# Side-chain changes in a minibinder against a Verrucomicrobiae transcriptional repressor

The surface that the binder covers on its target, a transcriptional repressor from Verrucomicrobiae, consists of an exposed β-strand edge, a neighbouring helix and the largely hydrophobic patch between them. The 87-residue minibinder pairs its first strand with that edge and lays two helices over the patch. All structures and binding outcomes here are computed, not measured.

Target sequence: MSEDCKQTLSELVDRCRTGGMRRTQALESVLRLLLESDHPLTAGVIAESPGLKGHCDPATVYRLLLRLEEHGILRRLGLRDRAAHYTIRHSHTHDDYIVCTRCGSIEELEMDCPVEALEAEIAKKSGFTQLDHELEFFGVCPSCAGAEG

Starting binder sequence: QYSLRVRLRMRARGRSRAELRRFAALLESSEEFRRMAIRMMREHYRRPLIDLDFDPLVLSEEEAEARARVAARVGDRGLVEARVEIR

A model of the two together, with the target as the first chain:
Amino acid sequence: MSEDCKQTLSELVDRCRTGGMRRTQALESVLRLLLESDHPLTAGVIAESPGLKGHCDPATVYRLLLRLEEHGILRRLGLRDRAAHYTIRHSHTHDDYIVCTRCGSIEELEMDCPVEALEAEIAKKSGFTQLDHELEFFGVCPSCAGAEG
Amino acid sequence: QYSLRVRLRMRARGRSRAELRRFAALLESSEEFRRMAIRMMREHYRRPLIDLDFDPLVLSEEEAEARARVAARVGDRGLVEARVEIR
């Protein structure tokens, strides 16, 4: 794990503690795994990871992921009728995703932030401050589009 | 099936549910949100560096806008979720 990842992990743990979550080995293991991953992971994959399998009950991992999402630490992605995927929610970056409606694959989009102007307009009209946003597109991936029959 | 869906979730902590409902209504009526969703879909479809295949049927912006439907709802802890579907 790089030095930047170690610093980010420490910052995420501190945010969790400030939000009222207990610092546990399970918490650190989940965050470390997701920081090191280059793609979103399901709760099942997380629970079966070396740092958690045999050390933490899977139901506890599932509840931890839900709490982390509620506190804004993680993003939950994917189709509602499929296993949810989780990834770190990075502050001040706009990691946008596309989800395949046929196979459920999730890919990150590399693009300029499309919501910035909208967010500013809505903040001005509503008087709200410190808005957070999450953007997901849903479509059909190339593999599914090519596999017609 | 040639539908595109965009889900935008926004969170404004410390607001009453009545305020959040008005915020949701702003999103539902936002032509900027609708146009943004359509523009981003078309831009990504045409970018060679993004491996996306949204829809084999290419719609004009005017056709997509005419088919766009927007719904927003209030969730917990200041959450407002808006969805745009193009049918």

Each step makes one or more changes to the current lead, the best binder so far, and is compared with it.

## The paired strand and the binder's loops

In step 1, R7L+E19F+E81M yields a binder predicted to grip the target less firmly than the starting design. Originally, binder Arg7 and Glu81 form salt bridges with target Glu136 and Arg80, respectively, and binder Glu19 rests against target Phe128. Removing those charge pairs may be the cost, but the variant cannot be placed reliably and no change is tested alone.

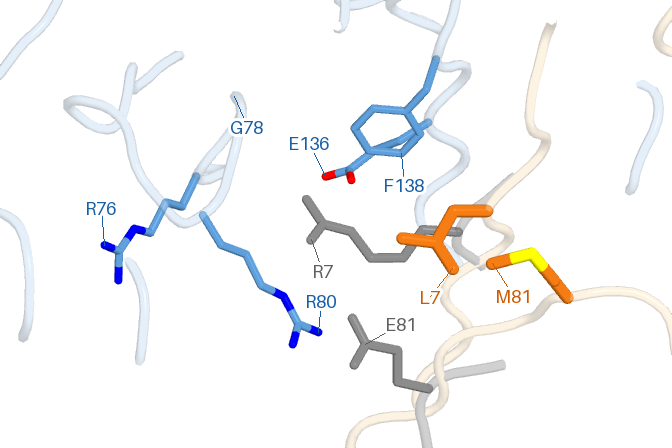
R7L and E81M near target Arg80, Glu136 and Phe138, with old side chains in gray, new ones in orange and target residues in blue. In every panel, a dashed line is a polar contact in that particular model; the text counts only contacts that most of the models share.

Step 2 swaps in R77K, and the binder ends up with about the same predicted affinity. In this binder loop, either positive side chain lies against target Glu70, as suits a conservative exchange. The starting design remains the current lead.

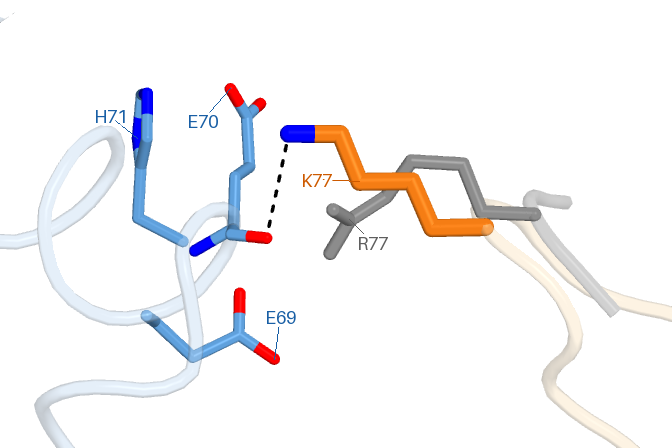
R77K beside target Glu69, Glu70 and His71.

The sequence containing M10Y, step 3, is predicted to bind far more tightly. On the binder's first strand, Met10 contacts only target Glu119, whereas Tyr10 hydrogen-bonds to it and also meets target Leu131, Asp132 and His133. A ring with a polar tip plausibly suits this mixed site. The binder also shifts, bringing its Leu27 onto target Leu118 and breaking the backbone hydrogen bond between its Arg11 and target Asp132. M10Y is carried forward.

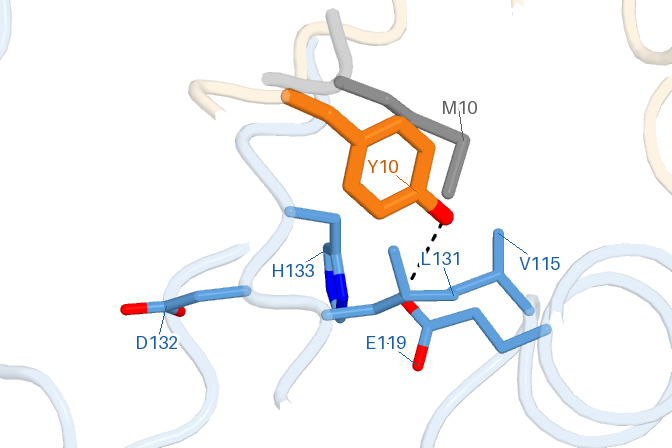
M10Y among target Glu119, Leu131, Asp132 and His133.

Step 4 introduces P48E, and computed affinity worsens sharply. Binder Pro48, in a loop, only grazes target Pro142, and glutamate finds no lasting partner. So small a contact does not explain the drop. Proline's rigid backbone may help position the binder, since its Leu27 also leaves target Leu118.

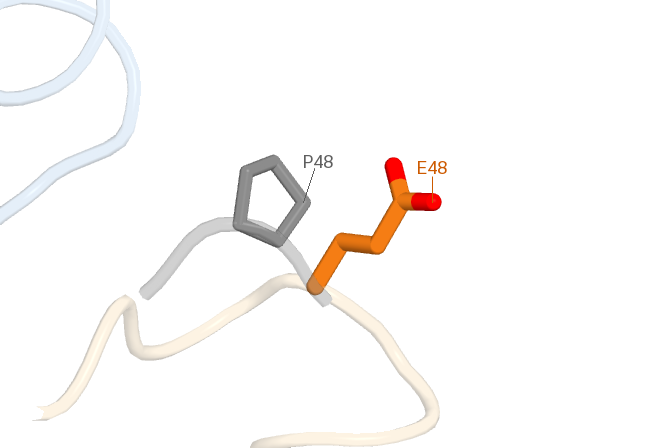
P48E, with the old binder laid onto the new pose and no target residue near enough to draw.

In step 5, the binder bearing V58R is expected to stick to the target about as well as the current lead. Neither side chain at this loop position keeps in contact with the target, and the change is set aside.

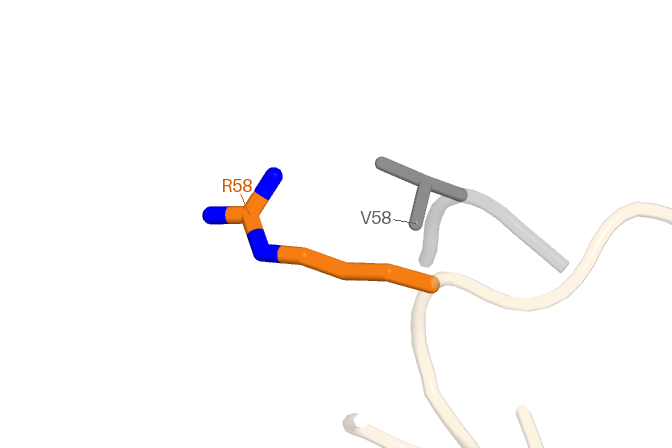
V58R, with the old binder superimposed on the new pose and no target residue within drawing range.

Step 6 makes the change Y10F, and the predicted outcome is a large decline in binding. Without the hydroxyl, the binder's ring loses its hydrogen bond to target Glu119 and retains only His133 among its target neighbours. The hydroxyl appears to seat the whole side chain.

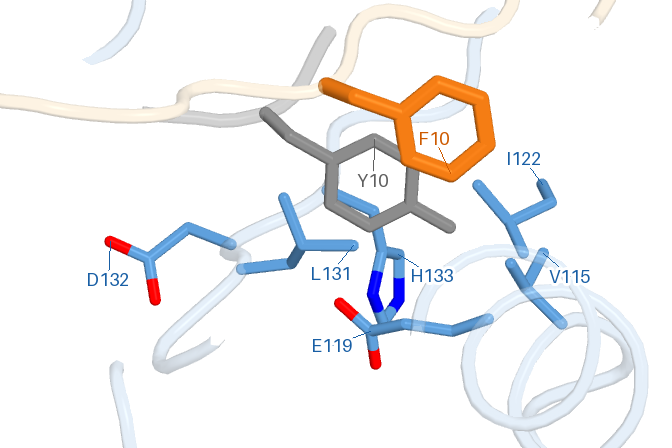
Y10F among target Glu119, Leu131, Asp132 and His133.

In step 7, Y10R yields a binder modelled to grip far less firmly. No dependable bound arrangement emerges, although arginine could in principle pair with target Glu119. Taken with methionine and phenylalanine, this suggests that the site needs ring and hydroxyl together. The current lead keeps Tyr10.

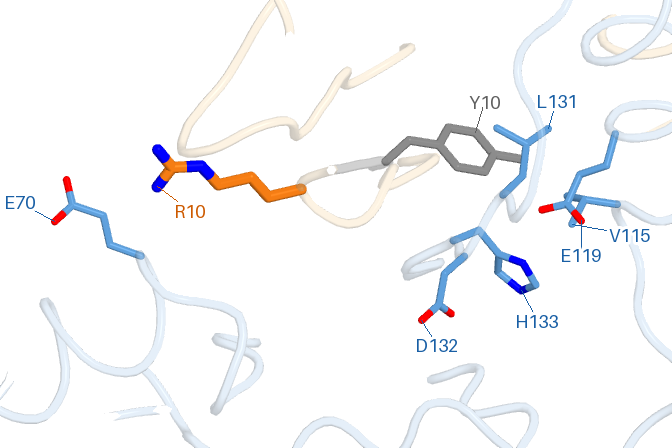
Y10R laid onto the earlier design's pose, near target Glu119, Leu131 and His133.

## The helix face and the adjoining strand

Step 8 swaps in L4F+E32R+V58R, and the result is a stronger binder by prediction. Binder Leu4 only brushes target Phe138, while Phe4 sits against target Phe137. On the binder's second helix, Arg32 keeps the contacts of Glu32 with target Ala117 and Leu118 and adds a salt bridge to target Glu121. Binder Arg58 again has no stable partner. Aromatic packing and charge matching are both plausible contributors, but their shares cannot be separated. All three changes are carried forward.

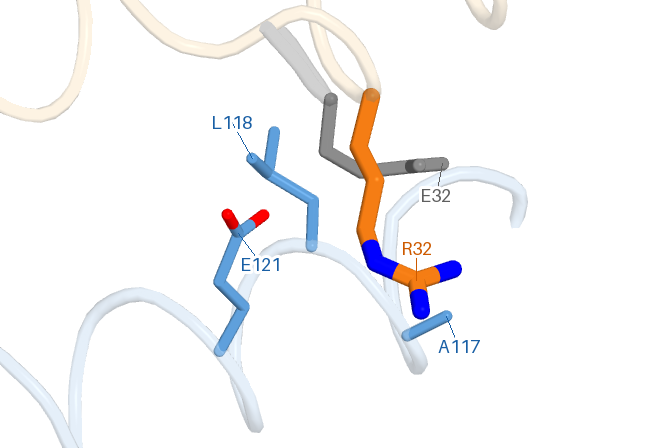
E32R beside target Ala117, Leu118 and Glu121.

The sequence containing F23P, step 9, is predicted to bind far more loosely. Phe23, on the binder's first helix, spans target Ile122, Ser126, Phe128 and Leu131. Proline no longer reaches Ile122 or Leu131 and, lacking a backbone NH, probably distorts the helix. The hydrogen bond from binder Tyr10 to target Glu119 also disappears.

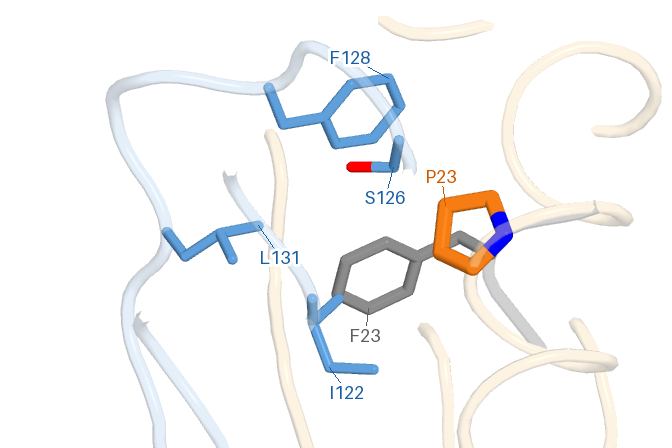
F23P among target Ile122, Ser126, Phe128 and Leu131.

Step 10 introduces Y2L+F4W+L8K, and computed affinity falls steeply. In the current lead, binder Tyr2 hydrogen-bonds to target Glu148, binder Phe4 meets target Phe137, and binder Leu8 lies against target His133 and Leu135. The variant has no trustworthy placement. Putting a charge beside target Leu135 is one possible cause, but either of the other changes could also be responsible.

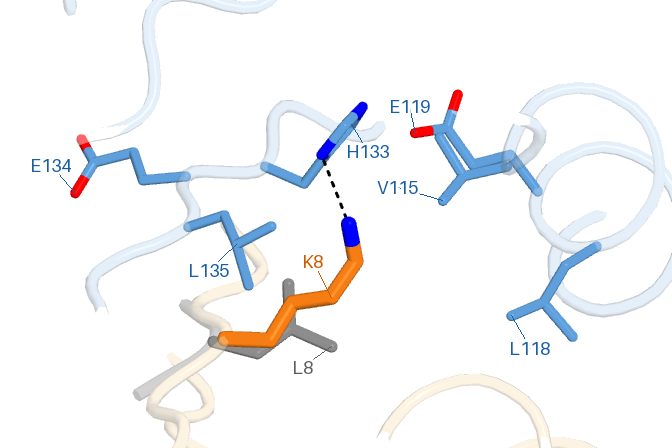
L8K near target Val115, Leu118, His133 and Leu135.

In step 11, the binder bearing R5Y+L8Y+F23R is expected to stick far worse than the current lead. The changes replace binder Arg5 over target Phe138, enlarge the side chain next to target Leu135, and put a charge where binder Phe23 covers mostly nonpolar surface. Crowding or charge burial could explain the loss, though the modelled complex is too uncertain to show new contacts.

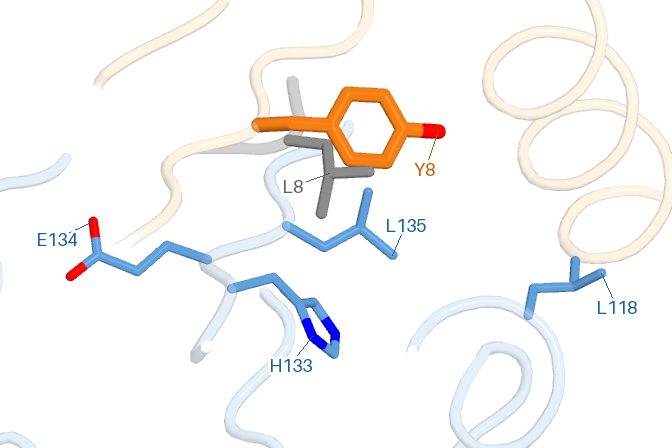
L8Y near target Leu118, His133, Glu134 and Leu135.

Step 12 makes the change F23M, and predicted binding declines greatly. Methionine still reaches target Ile122, Phe128 and Leu131 but not Ser126, and binder Tyr10 again loses its hydrogen bond to target Glu119. Hydrophobicity alone thus seems insufficient. Both single changes at this position suggest that the broad, rigid ring supports the surrounding interface, and the step 8 design remains the current lead.

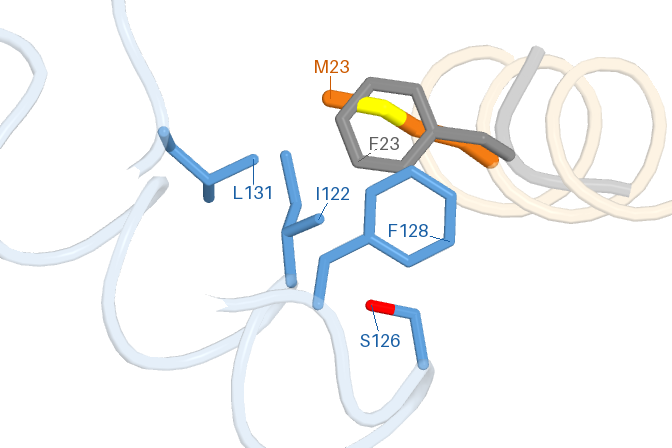
F23M among target Ile122, Ser126, Phe128 and Leu131.

In step 13, R5K+M36Q+R46S yields a binder with a much weaker predicted grip. Binder Lys5 preserves arginine's backbone hydrogen bond and packing with target Phe138, and binder position 46 has no persistent contact before or after. Binder Met36 covers target Pro114 and Val115, whereas Gln36 hydrogen-bonds to the Pro114 backbone and leaves Val115. Reduced nonpolar cover is a reasonable suspect, although no variant isolates it.

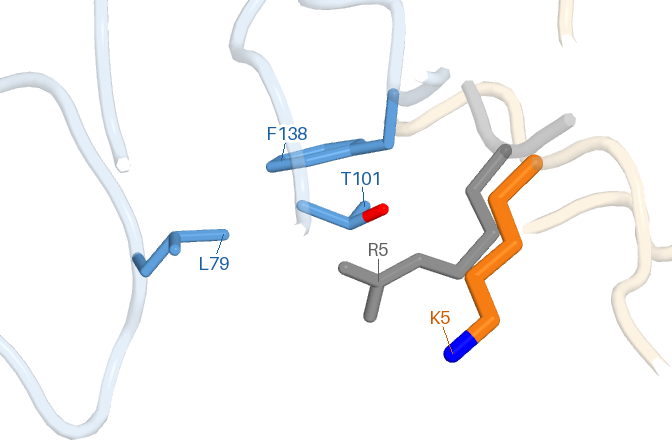
R5K near target Leu79, Thr101 and Phe138.

## The rim of the interface

Step 14 swaps in A12F, and the binder ends up roughly level with the current lead in predicted affinity. The larger loop residue keeps alanine's contact with target Phe128 and adds target Leu131, but binder Leu20 comes off Phe128. Gains and losses may cancel, and alanine stays.

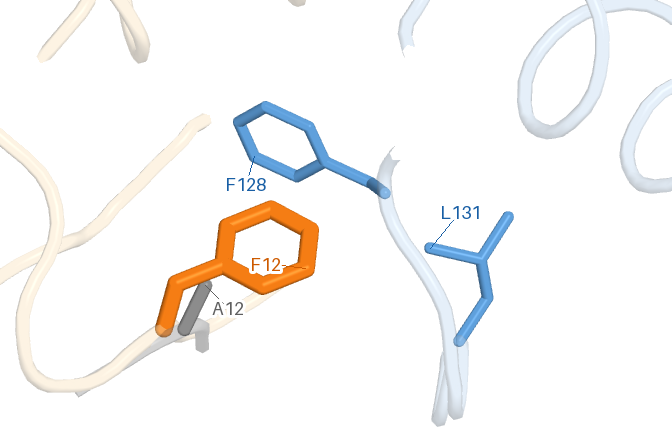
A12F beside target Phe128 and Leu131.

The sequence containing H44L, step 15, is predicted to bind more tightly. His44, on the binder's second helix, only skims target Leu109 and Met111. Leucine settles against target Ile98, Leu109 and Phe137, a nonpolar cluster that probably suits it better than polar histidine. H44L is carried forward.

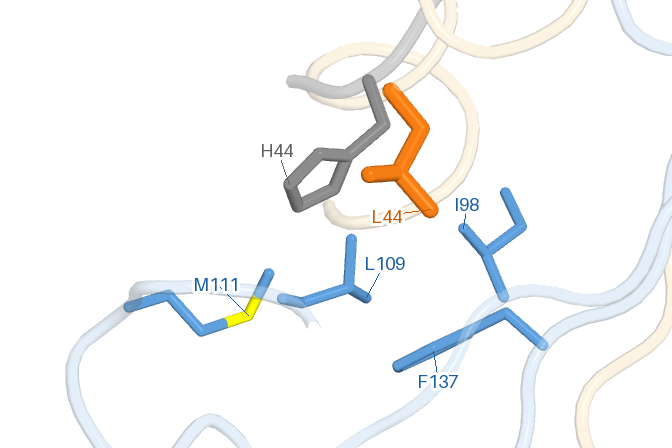
H44L among target Ile98, Leu109, Met111 and Phe137.

Step 16 introduces R5N+R15F+D51Y, and computed affinity is essentially maintained. Binder position 5 still pairs with target Phe138, and position 15 still touches target Phe128. Binder position 51 keeps its backbone hydrogen bond to target Val140 and its contact with target Ala145. Backbone bonds need no particular side chain, which may explain part of this tolerance. The changes are not adopted.

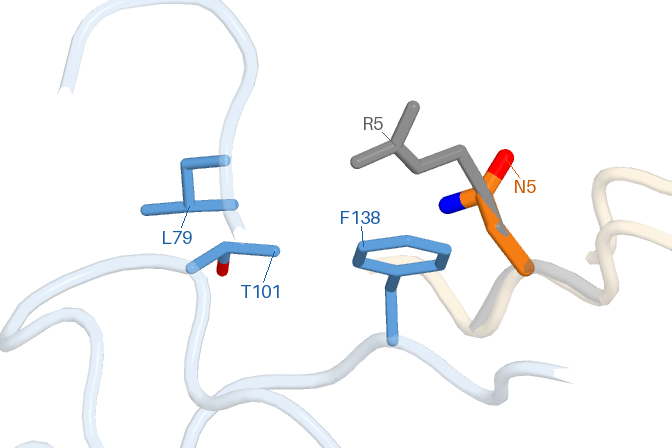
R5N near target Leu79, Thr101 and Phe138.

In step 17, the binder bearing S3W is expected to stick about as well as the current lead. Ser3, just before the binder's first strand, hardly reaches target Phe138 and Gly139, while tryptophan lies against target Thr101 and Phe138. The contacts do not explain why the added packing brings no benefit, and serine stays.

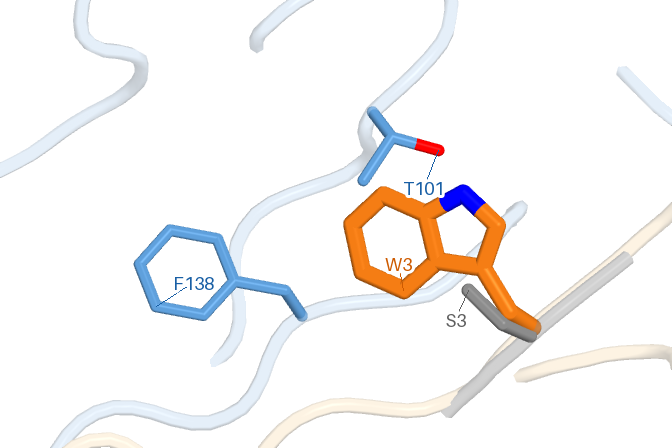
S3W beside target Thr101 and Phe138.

## The interface as a whole

The best design overall is that of step 15, which carries L4F+M10Y+E32R+H44L+V58R. It is predicted to bind far better than the starting design, and its interface is modelled with confidence.

Final binder sequence: QYSFRVRLRYRARGRSRAELRRFAALLESSERFRRMAIRMMRELYRRPLIDLDFDPLRLSEEEAEARARVAARVGDRGLVEARVEIR

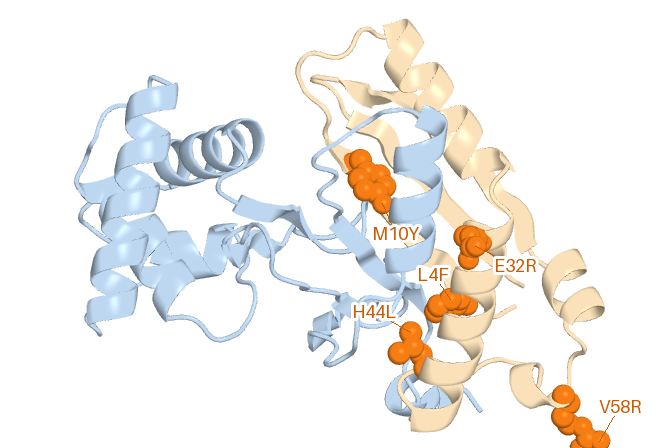
The whole final complex, with the target in pale blue, the binder in pale orange and side chains that differ from the start as orange spheres.

The predictions favor a binder whose strand positions 5, 7 and 9 pair through the backbone with target Phe138, Glu136 and Glu134, supported by two aromatic anchors. Binder position 10 calls for tyrosine, whose hydroxyl reaches target Glu119, and position 23 for phenylalanine over target Ile122, Phe128 and Leu131. Leucine at binder position 44 suits the nonpolar cluster around target Ile98, and proline is preferred to glutamate at position 48. With less certainty, because the evidence comes from combined changes, the predictions also favor binder Phe4, Leu8 and Met36 on nonpolar surface and binder Arg32 opposite target Glu121.

The models argue against replacing either anchor, even with a similar residue, and probably against placing charged or polar groups on the hydrophobic patch or removing salt bridges. Extra aromatic bulk at binder positions 3, 12, 15 and 51 is tolerated but brings no predicted gain.